A patch of exposed nonpolar side chains, interspersed with polar groups and stretches of loop backbone, poses a mixed chemical problem: a binder has to cover the greasy surface without depriving the polar atoms of hydrogen-bond partners. Here the patch belongs to a DUF3168 domain-containing protein from Corynebacterium, and its partner is an 85-residue minibinder. All structures and binding outcomes described here are computed predictions, and none comes from an experiment.

Target sequence: MITPIELVQRGLRRVTTAPVVSKVPNPRPPLFVRVDSSTSRALSPVHAQALVIIQVYGLDLEEVLTTVSACRQYLTDRIDADDPLVFGWGEHTLVEFPDPDIPDTRWQLTGQLIYTLT

Starting binder sequence: MKILRTKDEDGRPVTFEMFIFTLDLENEELAAVAVKIFIGDKRYAAVIYFYKDKKTGEITYYVENYSDPLPESYIETTKNFVENN

Predicted complex (target, then binder):
Amino acid sequence: MITPIELVQRGLRRVTTAPVVSKVPNPRPPLFVRVDSSTSRALSPVHAQALVIIQVYGLDLEEVLTTVSACRQYLTDRIDADDPLVFGWGEHTLVEFPDPDIPDTRWQLTGQLIYTLT
Amino acid sequence: MKILRTKDEDGRPVTFEMFIFTLDLENEELAAVAVKIFIGDKRYAAVIYFYKDKKTGEITYYVENYSDPLPESYIETTKNFVENN
Repeated sequence: MITPIELVQRGLRRVTTAPVVSKVPNPRPPLFVRVDSSTSRALSPVHAQALVIIQVYGLDLEEVLTTVSACRQYLTDRIDADDPLVFGWGEHTLVEFPDPDIPDTRWQLTGQLIYTLT
Repeated sequence: MKILRTKDEDGRPVTFEMFIFTLDLENEELAAVAVKIFIGDKRYAAVIYFYKDKKTGEITYYVENYSDPLPESYIETTKNFVENN
């Protein structure tokens, strides 16, 4: 069984050289992408949906914005053709989402992934 | 995953990528097909539910589109593939 986190991570690794992870690394890289999902729901025997949260962390605002824009473009325009298990992506939000406990700029992209159950 | 490479009515190459679930019940057969279709730069994505009445052989269907709506001919092609495979 492949998870929605794994589907998104493997796709995003095609558009950034920054580490794509599920948890904040230690030591923290100067630029990285974190992928999480909250709820997955089967829609039929063959497909499901999941809410996916993508956070881009970095010390340089231009790098963060470039990275999150590349992720957004990949998910919107390419992932459904590029990954046989992905039907589509529905964007919900793209916002700056600072964490007061870290010095990094953090931007958050959220949306719904529709994917094939195998 | 099942892949069908064929041509549309105009002879253009078209590819169907399908994940198929079937259920054989007492009075009917059910198939749920997650299908993606590629033709040139255009893409379709849908789930098609086929219901076949075992007594009459009649097939009805319902389509959940995740793209532009599937052309009727592509629904028919998917149906024929499921019946023969």

The binder lays a β-sheet against the site. Its second, third and fourth strands meet the target's segment from Ser44 to His47, the helix and loop running from Asp77 toward Phe87, and Thr116 and Thr118 at the chain's end. Each design is made from and compared with the template, meaning the best sequence so far, and every substitution is in the binder.

The first design has arginine in place of Phe21, a second-strand residue that rests against the target's Pro45. It is a better predicted binder than the start and becomes the template. Arg21 still touches Pro45, and the binder's Leu23 and Ala32 now reach that proline too. The arginine's aliphatic stem may stand in for the ring while letting its neighbours settle closer.

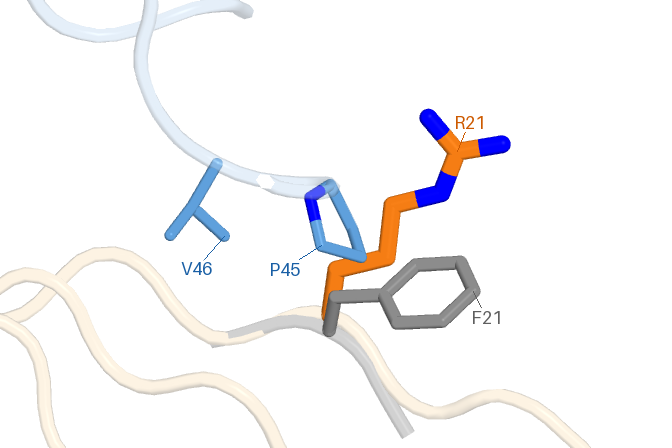
Arginine in place of Phe21 near the target's Pro45 and Val46, with the old side chain gray, the new one orange and target residues blue. Here and below, any dashes link polar atoms that lie close in one sampled model; some don't hold up in repeat predictions, and the text doesn't count them.

The next design combines serine in place of Ala34 with lysine in place of Arg43. Ala34, on the third strand, lies against the target's Val46 and Phe87, while fourth-strand Arg43 forms a salt bridge with target Asp80, touches Ala81 and hydrogen-bonds to the Asp77 backbone. The pair scores below the template. Ser34 adds a hydrogen bond to target Thr116, as binder Arg21 does to the backbone of target Thr118, but Lys43 lacks the Asp77 bond. Either that loss or a hydroxyl in nonpolar surroundings could be responsible.

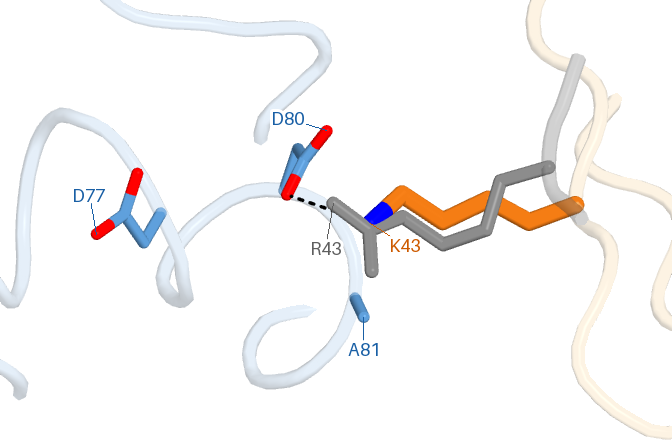
Lysine in place of Arg43, with the target's Asp77, Asp80 and Ala81.

Histidine in place of Phe19 is paired with leucine in place of Val47. From the second strand, Phe19 covers the target's Leu85, Thr116 and Thr118; from the fourth, Val47 meets its Val46, His47 and Phe87. This design is a far poorer predicted binder and cannot be placed reliably on the target. A smaller, more polar ring may weaken one nonpolar contact, or the longer leucine may crowd the other.

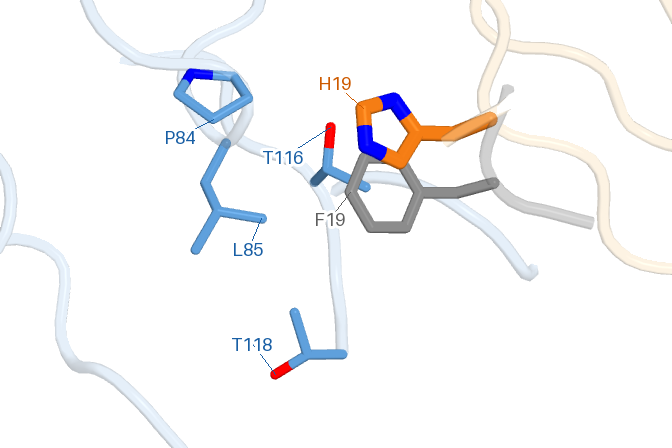
Histidine in place of Phe19, with the target's Pro84, Leu85, Thr116 and Thr118.

Arginine in place of Lys36 alters a third-strand residue that hydrogen-bonds to the target backbone at Asp80, Asp83 and Val86 and lies against Pro84 and Phe87. Predicted binding is essentially unchanged, so the template keeps lysine. Arg36 bonds to the target backbone at Asp80, Ala81, Asp83 and Pro84, while binder Arg43 shifts its backbone bonding from target Asp77 to Asp80 and Phe87. One polar network seems to replace another of similar worth.

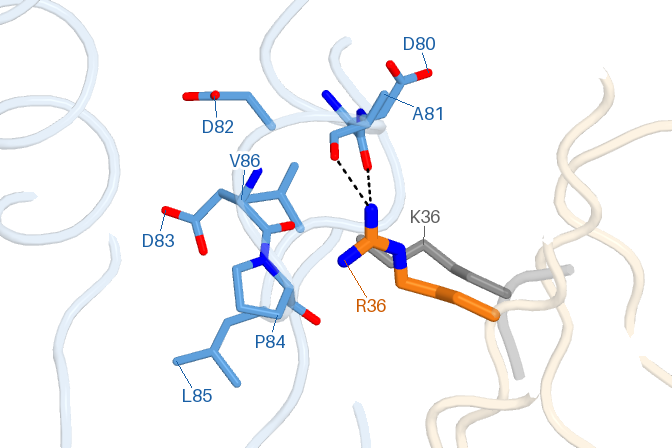
Arginine in place of Lys36, with the target's residues Asp80 through Val86.

Another design carries valine in place of Ala34, which contacts the target's Val46 and Phe87, and leucine in place of Glu64, a fifth-strand residue that only grazes the target's His47. The predicted effect is strongly negative, and no dependable bound arrangement emerges. A branched side chain may not fit the space that alanine occupies, although a contribution from Leu64 cannot be excluded.

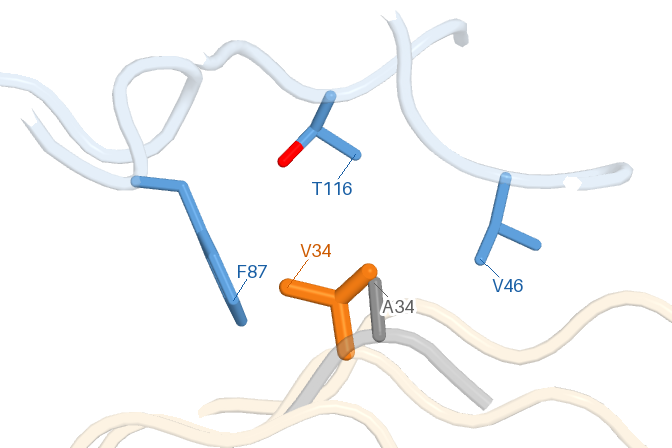
Valine in place of Ala34, with the target's Val46, Phe87 and Thr116.

Isoleucine in place of Leu23 reshapes a second-strand contact with the target's Pro45. The design scores level with the template and is not retained. Ile23 touches the same proline, suggesting that either branching pattern serves here.

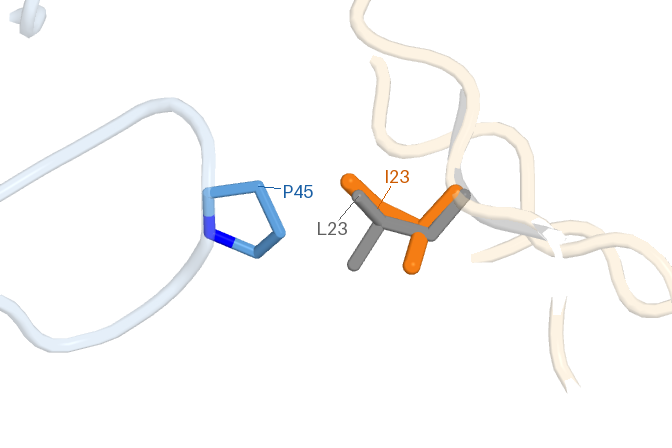
Isoleucine in place of Leu23, with the target's Pro45.

Arginine in place of Ala34 changes only the small residue facing the target's Val46 and Phe87. The design is predicted to bind more weakly. Arg34 keeps both contacts and hydrogen-bonds to the target's Pro84 backbone, and binder Arg21 bonds to its Pro45 backbone. However, the binder's Phe19, Arg43 and Tyr66 lose the target's Thr118, Asp77 and Ile114, respectively. Making room for the long side chain probably disturbs the wider fit.

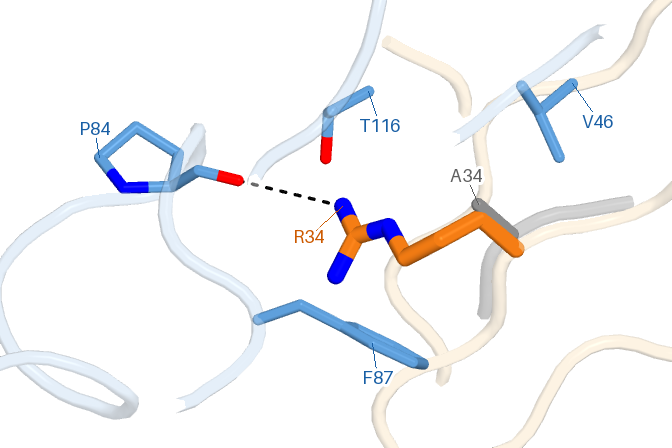
Arginine in place of Ala34, with the target's Val46, Pro84, Phe87 and Thr116.

Aspartate in place of Glu64 shortens the acidic side chain that skims the target's His47. Predicted binding holds steady, and the template stands. Asp64 is just as marginal a contact, so length at this peripheral position appears to matter little.

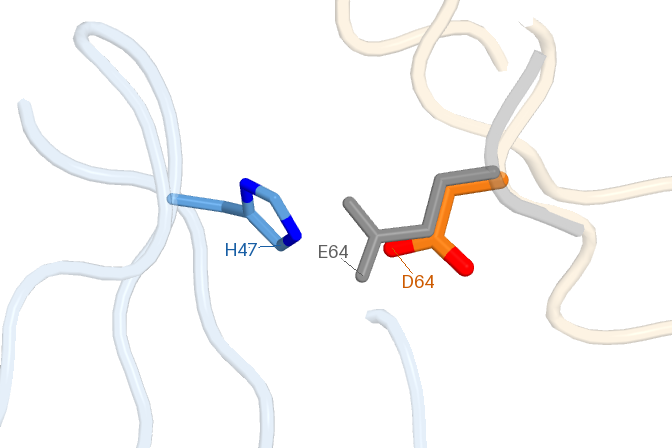
Aspartate in place of Glu64, with the target's His47.

Glutamate in place of Ala32 changes a third-strand residue nestled against the target's Pro45 and Val46. The substitution is predicted to diminish binding greatly, and the modelled complex is too uncertain to assign contacts. A larger, charged group would probably crowd these nonpolar residues and shed water without finding a partner.

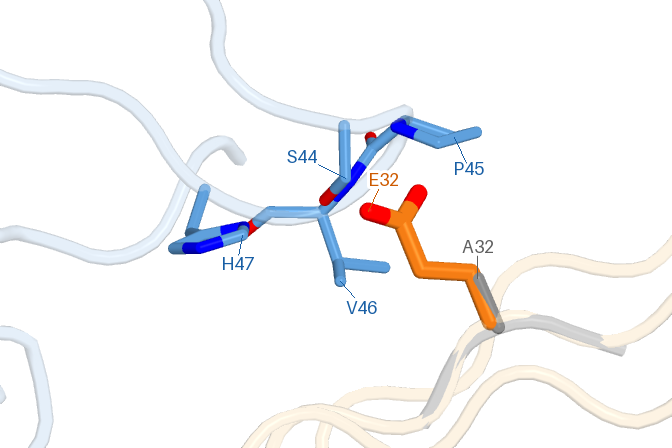
Glutamate in place of Ala32, laid onto the template's pose, with the target's Ser44, Pro45, Val46 and His47.

Leucine in place of Glu17 comes together with arginine in place of Lys36. Glu17, on the second strand, scarcely reaches the target's Pro84, while Lys36 bonds to the target backbone at Asp80, Asp83 and Val86. The design is predicted to bind more tightly, and both substitutions enter the template. Leu17 now rests on Pro84. Arg36 lies against the target's Pro84 and Phe87 and hydrogen-bonds to its Thr116 and its backbone at Pro84 and Val86. Meanwhile, binder Phe38 loses target Ala81, and binder Arg43 loses target Asp77. Since Arg36 alone is neutral, the leucine appears to make the difference, through its own packing or by steering the arginine.

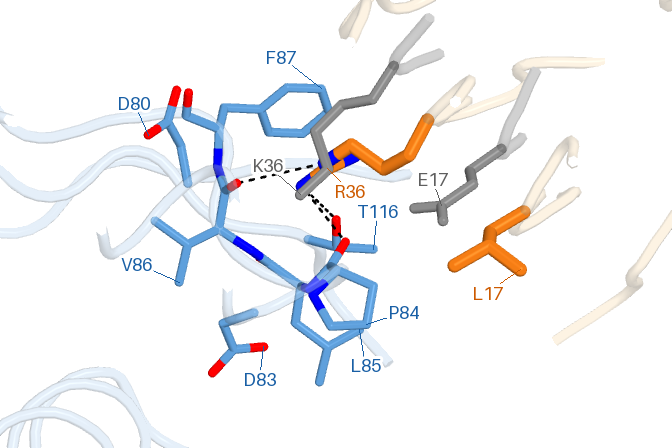
Arginine in place of Lys36 and leucine in place of Glu17, with target residues including Pro84, Val86, Phe87 and Thr116.

Methionine in place of Tyr66 replaces a loop residue that hydrogen-bonds to the target's His47 and leans on His47, Phe87 and Ile114. The predicted effect is neutral, and tyrosine stays. Met66 touches only Phe87, and the salt bridge from binder Arg43 to target Asp80 disappears. The contacts do not explain why these losses cost so little.

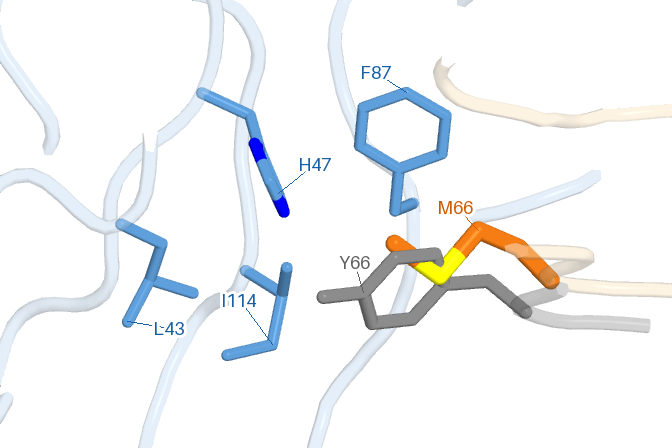
Methionine in place of Tyr66, with the target's Leu43, His47, Phe87 and Ile114.

Tyrosine in place of Phe38 adds a hydroxyl to a third-strand ring that has no persistent target contact in this template. The design scores far above the template and replaces it. Tyr38 only brushes the target's Pro84, while binder Arg21 gains contact with the target's Val46. A subtle reseating of the sheet is possible, but these small changes do not account for so large a gain.

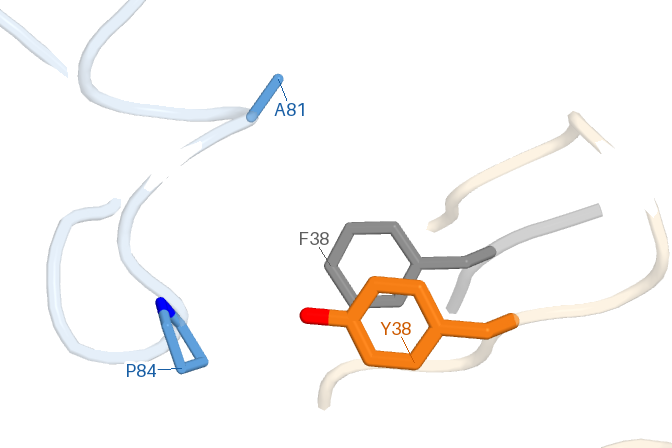
Tyrosine in place of Phe38, with the target's Ala81 and Pro84.

Histidine in place of Glu64 removes the negative charge at the fringe of the target's His47. The design is a comparable predicted binder and is not carried forward. His64 makes no lasting contact with the target, consistent with a minor role for this position.

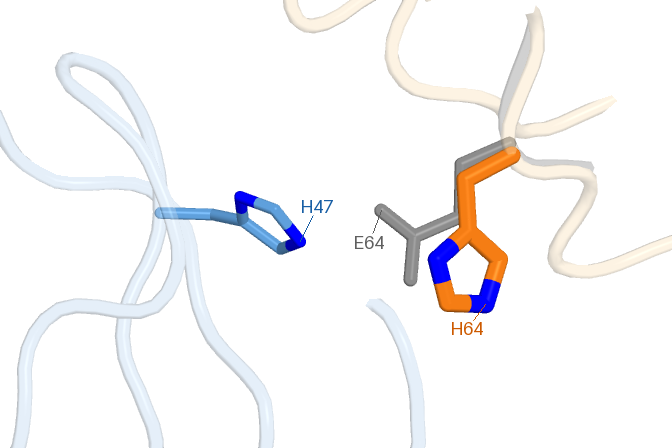
Histidine in place of Glu64, with the target's His47.

Phenylalanine in place of Val47 accompanies valine in place of Tyr66. Both original residues touch the target's His47 and Phe87, with Val47 also meeting its Val46 and Tyr66 its Ile114. The design scores far below the template. Phe47 keeps His47 and Phe87 but loses target Val46, as does binder Arg21, and Val66 reaches only Phe87. Given the tolerance for methionine at 66, crowding by Phe47 is plausible, but the short valine could also contribute.

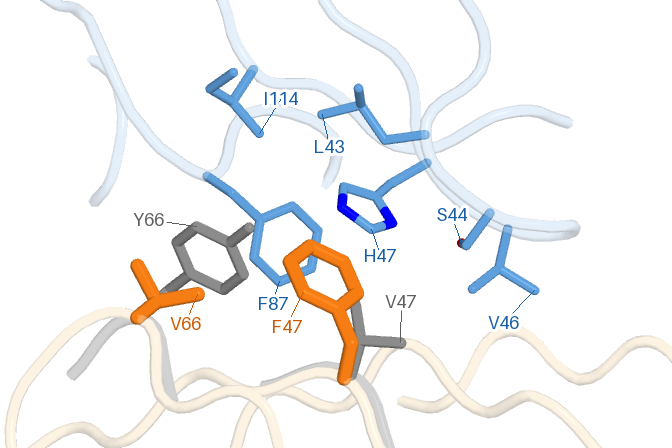
Phenylalanine in place of Val47 and valine in place of Tyr66, with target residues including Val46, His47, Phe87 and Ile114.

Leucine in place of Ile20 is combined with leucine in place of Ala45. Second-strand Ile20 hardly meets the target's Val46, whereas fourth-strand Ala45 sits against its Phe87. The design is predicted to bind much more weakly. Leu20 remains marginal, and Leu45 reaches target Asp80 as well as Phe87. Binder Arg36 loses its Phe87 contact and its Pro84 backbone bond, turning to the target backbone at Asp80 and Asp83. Bulk at 45 may displace the arginine, though neither substitution is tested alone.

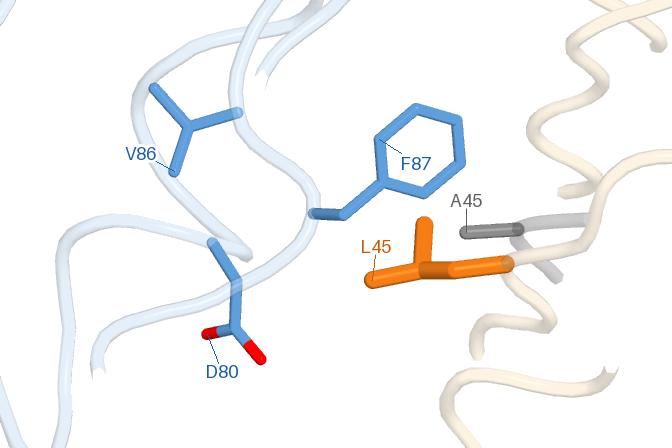
Leucine in place of Ala45, with the target's Asp80, Val86 and Phe87.

Valine in place of Thr22 exchanges a hydroxyl for a methyl at a second-strand position with no regular target contact. Predicted binding stays about the same, and threonine remains. Val22 does not engage the target either, which probably explains the indifference.

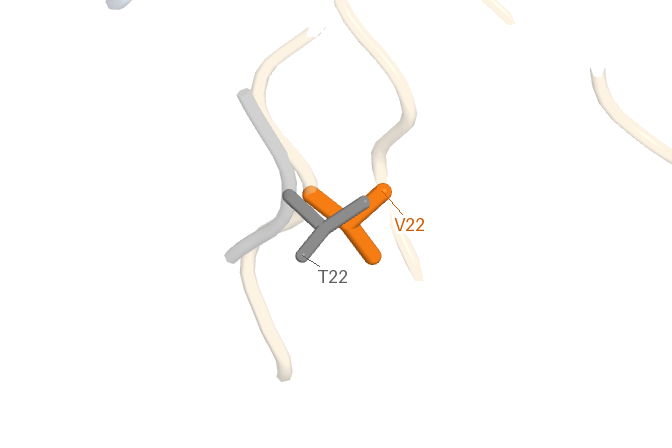
Valine in place of Thr22, with no target residue near enough to be drawn.

Lysine in place of Arg36 restores the starting residue, now alongside the binder's Leu17 and Tyr38. The arginine hydrogen-bonds to the target's Thr116 and its Pro84 and Val86 backbone, and lies against Pro84 and Phe87. The design is a much poorer predicted binder, so arginine stays. Lys36 bonds to the target backbone at Asp80, Asp83 and Val86 but misses Thr116 and Pro84, and binder Val47 loses target Phe87. The broad guanidinium group apparently bridges loop and strand as lysine cannot. Because the two residues are equivalent in an earlier template, this advantage seems to depend on their neighbours.

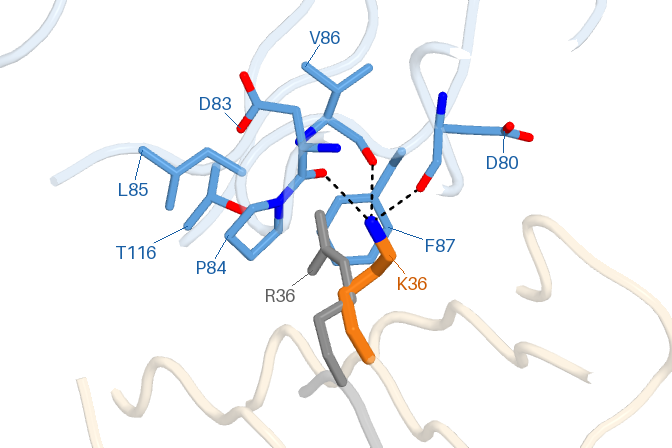
Lysine in place of Arg36, with target residues including Asp80, Asp83, Pro84, Val86, Phe87 and Thr116.

The best design overall carries leucine in place of Glu17, arginine in place of Phe21, arginine in place of Lys36 and tyrosine in place of Phe38. It is a far better predicted binder than the start, and its interface is modelled with confidence.

Final binder sequence: MKILRTKDEDGRPVTFLMFIRTLDLENEELAAVAVRIYIGDKRYAAVIYFYKDKKTGEITYYVENYSDPLPESYIETTKNFVENN

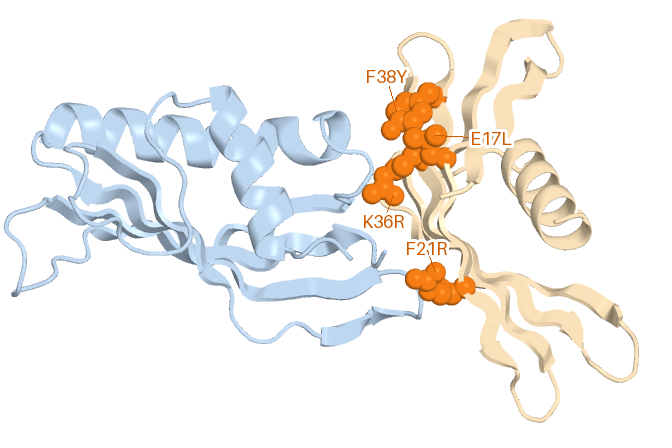
The whole final complex, with the target pale blue, the binder pale orange and side chains that differ from the start as orange spheres.

The predictions favor a sheet with compact nonpolar side chains over the target's Pro45, Val46 and Phe87, supplied by the binder's Ala32, Ala34, Ala45 and Val47. Larger binder residues surround this centre: Phe19 covers target Leu85, Thr116 and Thr118, Tyr49 meets target Ser44, and Arg21, with leucine or isoleucine at 23, covers target Pro45. Binder Arg43 pairs with target Asp80, and tyrosine or methionine at 66 reaches target Phe87. At the target's Pro84 loop, the favored binder combination is a nonpolar Leu17, a Tyr38 whose benefit remains unexplained, and an Arg36 that links the loop backbone to target Thr116.

Binder positions 22 and 64 offer no predicted gain from the single substitutions examined. The predictions disfavor lysine at 36 once Leu17 and Tyr38 are present, and large charged residues at 32 or 34. On the less direct evidence of paired substitutions, they also argue against serine or valine at 34, histidine at 19, and added bulk at 45 or 47.